# Reading an antibody interface with a DUF935 family protein

The target is a DUF935 family protein from Enterobacterales: MNYEREINQIVTQGASRQALFALVRDMVDALGRDGGALAFNVLNNALERDMSADAEDVVYDVLDALSGQCNRMCWIGSGDYHLSPQAA

The starting antibody Fv, numbered sequentially along each chain: VH: EVQLVQSGAEVKKPGASVKVSCKASGYTFTDYEDHWVRQAPGQGLEWIGYIDPEFLYITYRRKFQGRVTMTADTSTSTVYMELSSLRSEDTAVYYCARSEPTYLGPFAFDYWGQGTLVTVSS VL: DVQVTQSPSSLSASVGDRVTITCRSSQSLPYKDRKIIVSWYLHKPGKAPQLLIYEASTRASGVPDRFSGSGSGTDFTLTISSLQPEDFATYYCQQYYLYRYTFGQGTKVEIK

The two are predicted to dock like this:
Amino acid sequence: MNYEREINQIVTQGASRQALFALVRDMVDALGRDGGALAFNVLNNALERDMSADAEDVVYDVLDALSGQCNRMCWIGSGDYHLSPQAA
Amino acid sequence: EVQLVQSGAEVKKPGASVKVSCKASGYTFTDYEDHWVRQAPGQGLEWIGYIDPEFLYITYRRKFQGRVTMTADTSTSTVYMELSSLRSEDTAVYYCARSEPTYLGPFAFDYWGQGTLVTVSS
Amino acid sequence: DVQVTQSPSSLSASVGDRVTITCRSSQSLPYKDRKIIVSWYLHKPGKAPQLLIYEASTRASGVPDRFSGSGSGTDFTLTISSLQPEDFATYYCQQYYLYRYTFGQGTKVEIK
Repeated sequence: MNYEREINQIVTQGASRQALFALVRDMVDALGRDGGALAFNVLNNALERDMSADAEDVVYDVLDALSGQCNRMCWIGSGDYHLSPQAA
Repeated sequence: EVQLVQSGAEVKKPGASVKVSCKASGYTFTDYEDHWVRQAPGQGLEWIGYIDPEFLYITYRRKFQGRVTMTADTSTSTVYMELSSLRSEDTAVYYCARSEPTYLGPFAFDYWGQGTLVTVSS
Repeated sequence: DVQVTQSPSSLSASVGDRVTITCRSSQSLPYKDRKIIVSWYLHKPGKAPQLLIYEASTRASGVPDRFSGSGSGTDFTLTISSLQPEDFATYYCQQYYLYRYTFGQGTKVEIK
């Protein structure tokens, strides 16, 4: 499975929220912490390239879910990427 | 006492690489992010990127993508920044600095290393 | 790219003067409810930068009362109420916004 290629394809095609969240959740389920790190690093570095405002919105929401910068209901990995389960 | 101690000054030729180390002490290394910031002669501070040694989240400013690599060795509490394909405009003092993780804030660099002068000259 | 512009770029002042430095971001406001978060640093040649103010207005530990910060949105201010000899330095604001850090170009405070 080439997760980096799949992320980049979704982002390039307008960053479907459902598709991107599903892929990133699958990565964390399959690879644990390594999957989360890969998703975060690919998405966060992709923000340095041109993308639509709608795609940026989706990417930022996924980064927030991975890093715990949103309420618990939006988290990916149930706090795998931060020390507090009560971040919001 | 919190300290960040960097490796010594380097002199390099254009096209070479440099690897600067930053050893942390006085705190739990994996609880903090490590940032790299440089200052060229007569210029301001410039953020290069960061590494989170716990989760291996790594971000580089676009200008440095492809030339910078940050790594962490948790057994020695040391972060490394390697910059390749050096040019004369890469001559600068390079600082490491720490911050709390993004989910805690406050998004500021509270402790800094002493700086490492990297000189790139023909 | 977001630009962070300090004003003035340099100034001359005497011990005891009140000094005000502004920091302005070119960032279009706001993506959702996200806020620009600003910190201020003091930097002397040959020394590491020193954190003065974080979250716009909170003094870092050990920073004297004469340093205060204010602002919101895209406009932020550092004030030194009564300049001391050790305050002649270059001051930097730092913006955090959406996983990126950007420094202003610096303000050099020189003795008159």

Nothing here rests on measurement; every structure and every effect is a computed prediction.

## The heavy-chain loops and light CDR3

What happens when heavy p.Thr102Leu puts a larger, nonpolar side chain in CDR-H3? The mutant is predicted to bind more tightly. Threonine only grazes target Gln69, whereas leucine rests against both Ser67 and Gln69, probably thanks to its longer reach. Elsewhere, light Arg34 gains a salt bridge to target Asp61, and light Tyr31 loses some contacts. This mutant becomes the parent, the design on which further mutations are made.

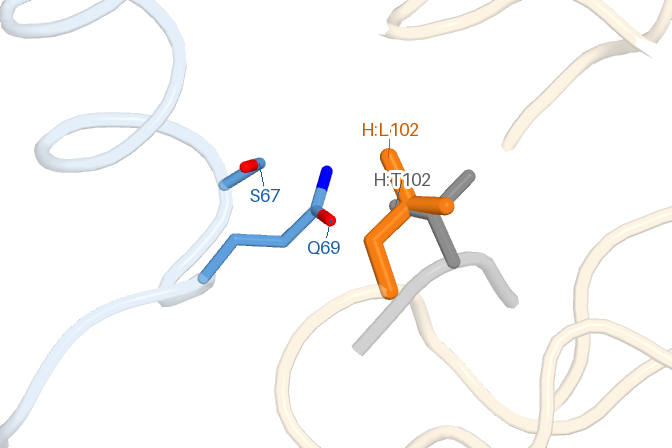
Heavy p.Thr102Leu beside target Ser67 and Gln69, with the old side chain gray, the new one orange and the target's residues blue. Only one of the repeated predictions is pictured each time, with dashes for its possible hydrogen bonds; a bond that most other predictions lack is treated as absent in the text.

How do heavy p.Tyr57Phe, heavy p.Tyr103Glu and light p.Leu98Lys fare together? Predicted binding is essentially unchanged, so the parent stays. Lacking a hydroxyl, heavy Phe57 loses the hydrogen bond to the backbone of target Leu66, while heavy Glu103 gains one to the backbone of target His82. Light Lys98 lies against target Tyr60, as leucine does. The gains and losses may cancel.

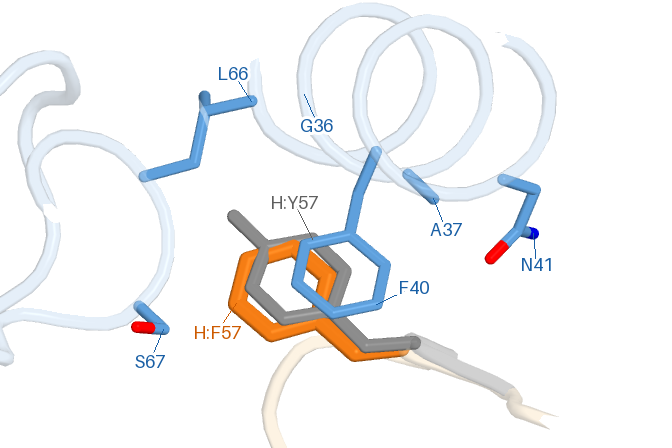
Heavy p.Tyr57Phe among target Ala37, Phe40, Leu66 and Ser67.

What about shortening two tyrosines, with heavy p.Tyr57Asn and light p.Tyr96Leu? Predicted binding is greatly improved. Heavy Asn57 gives up a broad patch around target Phe40 and Leu66, instead hydrogen-bonding to the backbone of target Ala37 and touching Asn41. Light Leu96 drops a hydrogen bond to target Gln69, while heavy Ile58 and Thr59 gain bonds to target Asn45. CDR-H2 may sit better this way, but neither mutation can be credited alone. Both pass into the new parent.

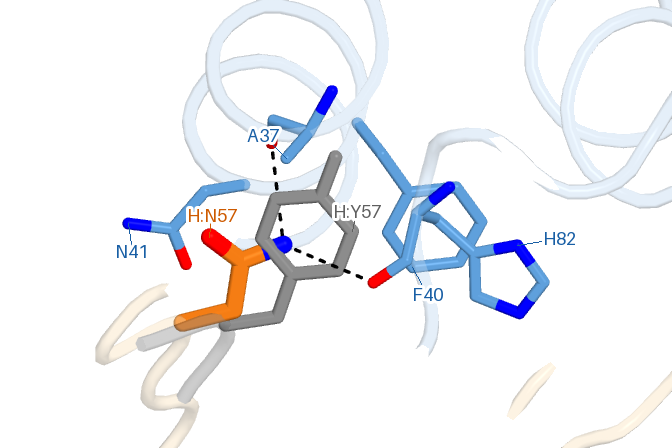
Heavy p.Tyr57Asn near target Ala37, Phe40 and Asn41, with the old binder overlaid on the new pose.

Where does heavy p.Phe55Asp lead when paired with heavy p.Asn57Tyr? The predicted effect is strongly negative, and the parent is kept. The mutant has no reliable placement on the target, so only the old contacts can be read. Heavy Phe55 leans on target Arg33 and Ala37, packing that a small, charged aspartate would probably not reproduce. The asparagine that bonds to target Ala37 is also gone.

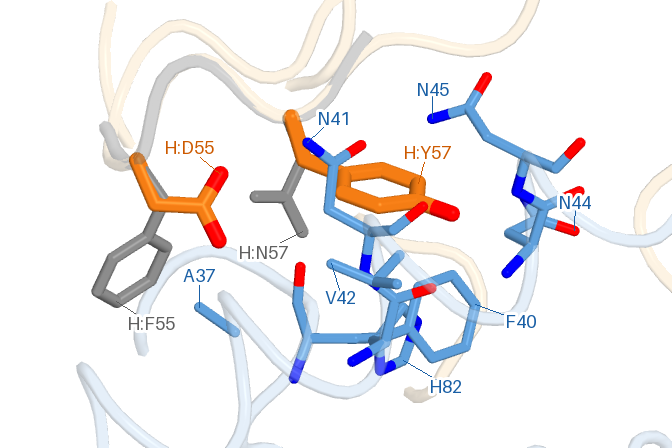
Heavy p.Asn57Tyr and p.Phe55Asp overlaid on the parent's pose, near target Ala37, Phe40 and Asn41.

## Heavy CDR1 and the surrounding loops

Does combining heavy p.Thr30Ser with light p.Leu98Lys matter? This mutant is predicted to bind far more weakly, with no dependable pose, and is set aside. In the parent, heavy Thr30 has no stable target contact and light Leu98 touches target Tyr60. Since the same lysine appears in an earlier, neutral combination, the contacts do not explain the result.

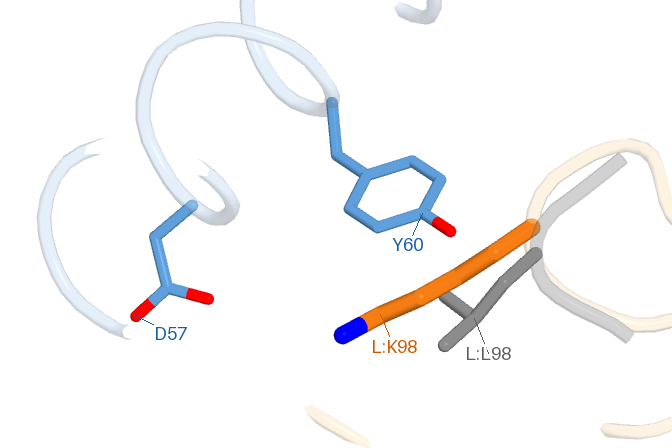
Light p.Leu98Lys beside target Asp57 and Tyr60.

What follows from adding two aromatic rings, through heavy p.Glu33Tyr and p.Asn57Tyr? Predicted binding stays about level, and the parent is retained. The pose shifts: heavy Tyr33 hydrogen-bonds to target Asn41, and heavy position 57 leaves target Ala37 to reach Glu4 and Val42. Heavy Tyr50 and Asp52 also gain hydrogen bonds, perhaps offset by heavy Glu54 and Phe55 letting go of target Arg33.

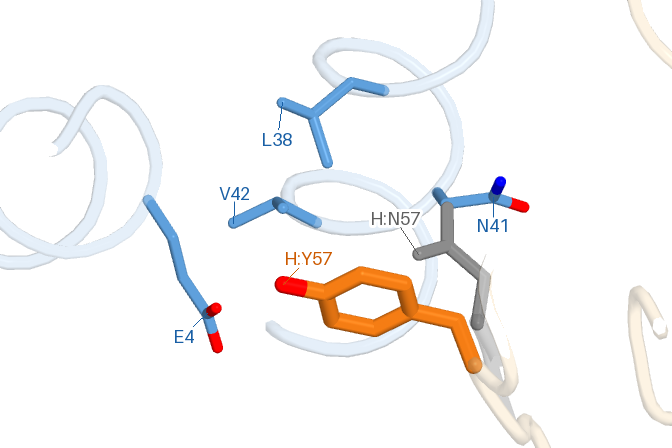
Heavy p.Asn57Tyr near target Glu4, Asn41 and Val42, with the old binder overlaid on the new pose.

How does CDR-H2 respond to heavy p.Glu54Ser, p.Phe55Trp and p.Asn57His? The trio is computed to be highly unfavorable and is not kept. No trustworthy complex emerges. Serine cannot preserve the salt bridge from heavy Glu54 to target Arg33, and the two bulkier side chains may fit poorly around target Ala37, though their effects cannot be separated.

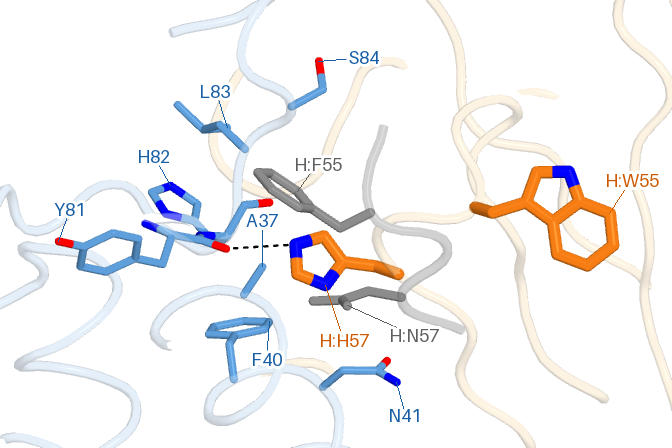
Heavy p.Asn57His and p.Phe55Trp with target Ala37, Phe40, Asn41 and Tyr81 through Ser84.

And if heavy p.Glu33Ile, p.Asn57Pro and p.Leu102Tyr alter all three heavy loops? Predicted binding is sharply reduced, leaving the parent in place. Heavy Pro57 still touches target Asn41 but has no donor for the hydrogen bond to Ala37. Heavy position 102 loses its backbone bond to target Gln69 and merely brushes the surface, while heavy Ile33 finds no lasting partner. The salt bridge to target Arg33 also disappears, so an eroded polar network is a plausible cause.

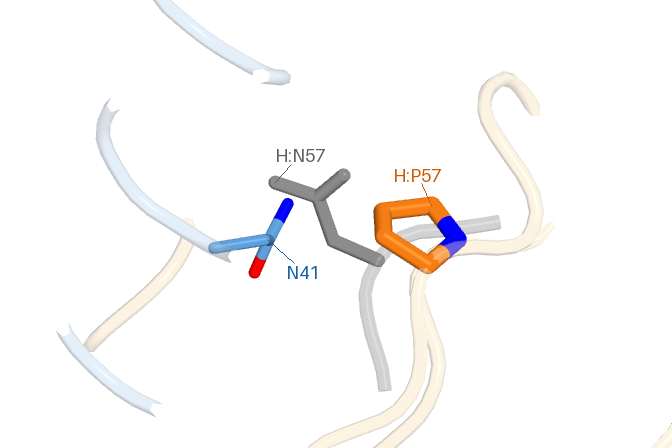
Heavy p.Asn57Pro beside target Asn41, with the old binder overlaid on the new pose.

## Light CDR1 and the acidic helix

What comes of heavy p.Thr30Gln, heavy p.Pro101Val and light p.Tyr31Gln? They are expected to hurt badly, and none is carried forward. The mutant cannot be placed with confidence. Of the original residues, only light Tyr31 steadily touches the target, at Asp57. Losing that contact could matter, as could freeing CDR-H3 from a rigid proline.

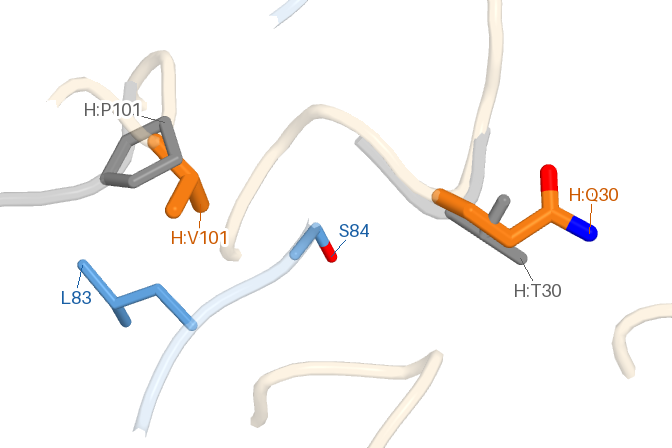
Heavy p.Pro101Val and p.Thr30Gln overlaid on the parent's pose, with target Leu83 and Ser84.

What do heavy p.Glu54Asn, heavy p.Leu104Met and light p.Arg34Asn do? Much weaker binding is predicted, with no credible pose, so the parent stands. Light Arg34 forms salt bridges with target Asp57, Asp61 and Asp64, which a short, neutral asparagine cannot replace. The bridge from heavy Glu54 to target Arg33 is forfeited too. Heavy Leu104 has no stable contact, making the lost charges the likelier explanation.

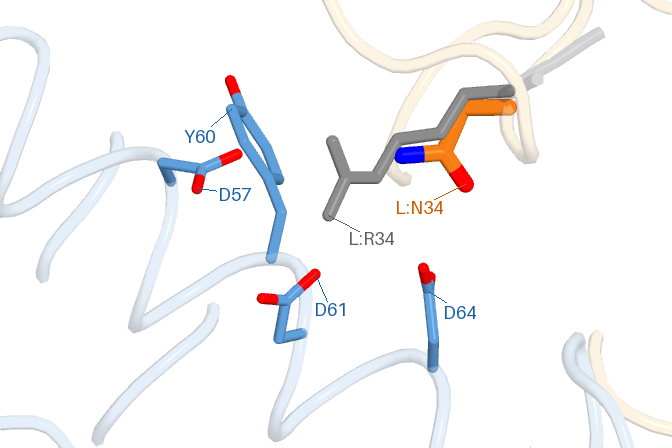
Light p.Arg34Asn overlaid on the parent's pose, facing target Asp57, Tyr60, Asp61 and Asp64.

How does an aliphatic set fare: heavy p.Ile58Leu, light p.Tyr31Val and light p.Tyr99Val? The predicted effect is large and negative, and the mutant, whose pose is uncertain, is dropped. Light Tyr99 nestles against target Phe40, Tyr60 and Leu63 while hydrogen-bonding to Asp64, Ser67 and nearby backbone. Valine has neither the ring nor the hydroxyl for this. That loss is the leading suspect, although light Tyr31 also touches the target and heavy Ile58 bonds to it through its backbone.

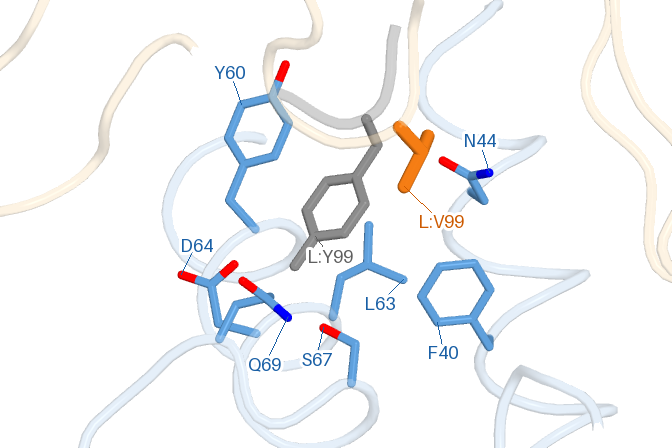
Light p.Tyr99Val overlaid on the parent's pose, among target Phe40, Tyr60, Leu63, Asp64 and Ser67.

## Heavy CDR2 and the helix it faces

What if the charge reversal heavy p.Glu54Arg joins heavy p.Asn57Tyr and light p.Tyr31His? Predicted binding is improved, and this mutant becomes the parent. In a shifted pose, heavy position 54 trades its salt bridge with target Arg33 for one with Asp34. Heavy Tyr57 bonds to target Glu4 in place of Ala37 and lies across Asn41, Val42 and Asn45, while light His31 only skims target Asp57. Heavy Tyr50 and Asp52 gain hydrogen bonds to target Asn41. Heavy Tyr57 makes similar contacts in an earlier, neutral mutant, so it may not suffice alone.

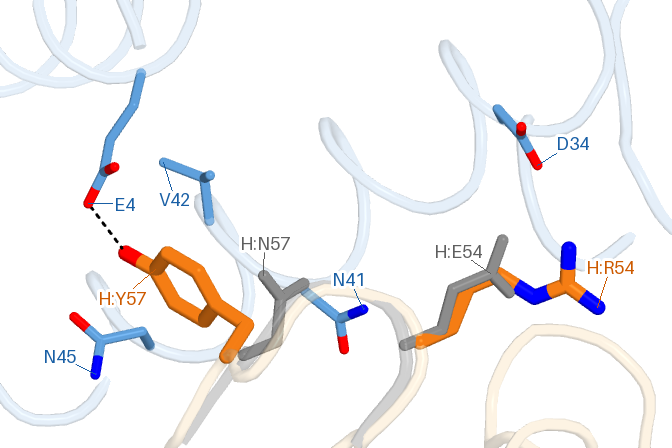
Heavy p.Asn57Tyr and p.Glu54Arg near target Glu4, Asp34, Asn41 and Asn45, with the old binder overlaid on the new pose.

How do heavy p.Phe55Tyr and light p.Leu98Pro compare with this parent? The pair is computed to be unfavorable and is left behind. Heavy Tyr55 adds a hydrogen bond to target Asp34 but loses touch with Leu38. Light Pro98 still meets target Tyr60, though proline may constrain the loop that carries light Tyr99.

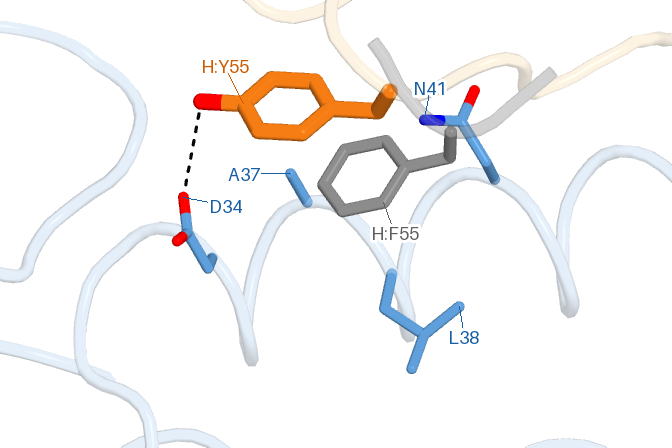
Heavy p.Phe55Tyr beside target Asp34, Ala37, Leu38 and Asn41.

What does heavy p.Arg54Glu do by itself? It is expected to hurt severely, so arginine stays. The salt bridge to target Asp34 is no longer possible, and no convincing pose remains. Glutamate pairs with target Arg33 in an earlier parent, which suggests that the preferred charge depends on how the loop sits. Here it would probably face a repelling aspartate.

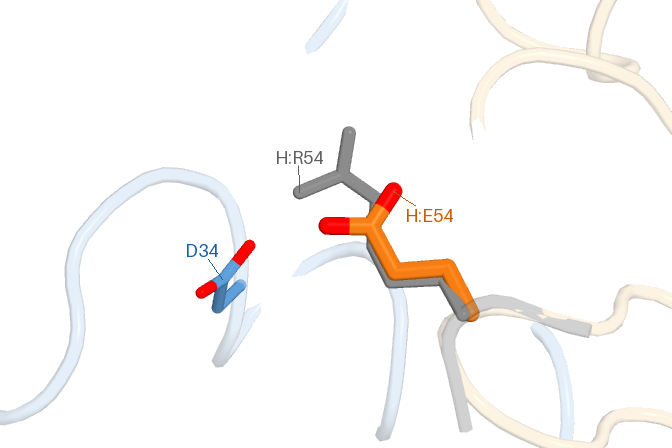
Heavy p.Arg54Glu overlaid on the parent's pose, beside target Asp34.

And heavy p.Phe55Tyr alone? Predicted binding is about the same, and the parent keeps phenylalanine. The new hydrogen bond to target Asp34 seems to balance the lost packing against Leu38. By comparison, light p.Leu98Pro is the likely liability in the earlier pair.

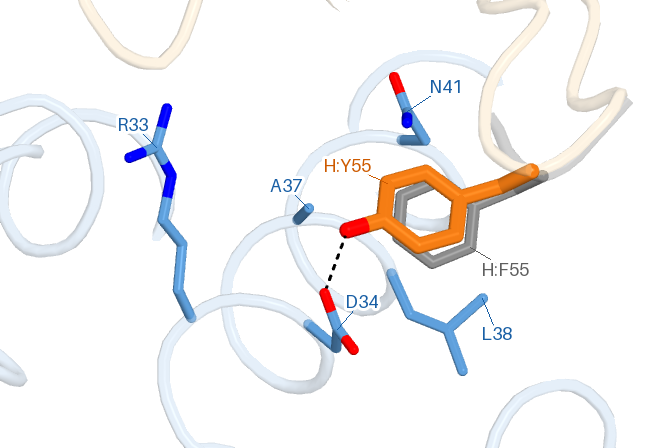
Heavy p.Phe55Tyr among target Arg33, Asp34, Ala37 and Leu38.

## The whole interface

The best design carries heavy p.Glu54Arg and p.Thr102Leu with light p.Tyr31His and p.Tyr96Leu; heavy position 57 is tyrosine again. It is predicted to bind far more tightly than the starting antibody, with moderate confidence in the modelled interface.

Its sequence: VH: EVQLVQSGAEVKKPGASVKVSCKASGYTFTDYEDHWVRQAPGQGLEWIGYIDPRFLYITYRRKFQGRVTMTADTSTSTVYMELSSLRSEDTAVYYCARSEPLYLGPFAFDYWGQGTLVTVSS VL: DVQVTQSPSSLSASVGDRVTITCRSSQSLPHKDRKIIVSWYLHKPGKAPQLLIYEASTRASGVPDRFSGSGSGTDFTLTISSLQPEDFATYYCQQLYLYRYTFGQGTKVEIK

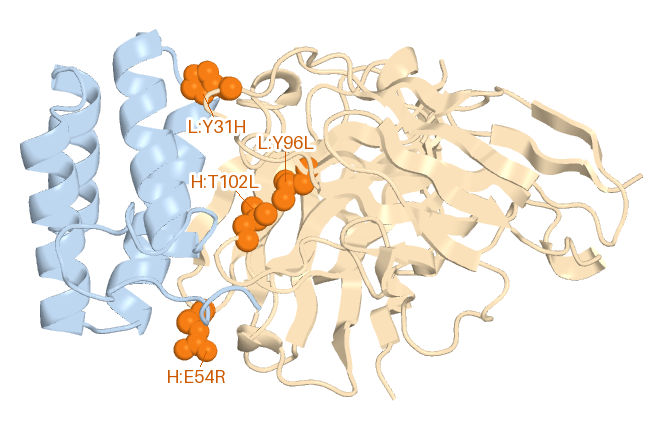
The final complex, with the target pale blue, the binder pale orange and side chains that differ from the start as orange spheres.

On the light chain, the predictions favor positive side chains at 32 and 34 facing the target's acidic stretch from Asp57 to Asp64, although light Lys32 also lies near the like-charged target Arg17. Light Tyr99 supplies a ring and hydrogen bonds between target Phe40 and Asp64, and light Arg100 pairs with target Glu48. These preferences rest on contacts and combined mutations, since none is tested singly.

On the heavy chain, single mutations support leucine over threonine at 102, which ends up against target Phe40, and arginine over glutamate at 54 when it faces target Asp34. The models also favor phenylalanine or tyrosine at heavy 55, over target Ala37. In the final pose, heavy Tyr50, Asp52 and Tyr57 provide hydrogen bonds to target Asn41, Asn44 and Glu4.

The predictions argue against an acid facing target Asp34 and against proline at light 98. Less certainly, they discourage removing the charge at light 34 or the aromatic rings at light 99 and heavy 55.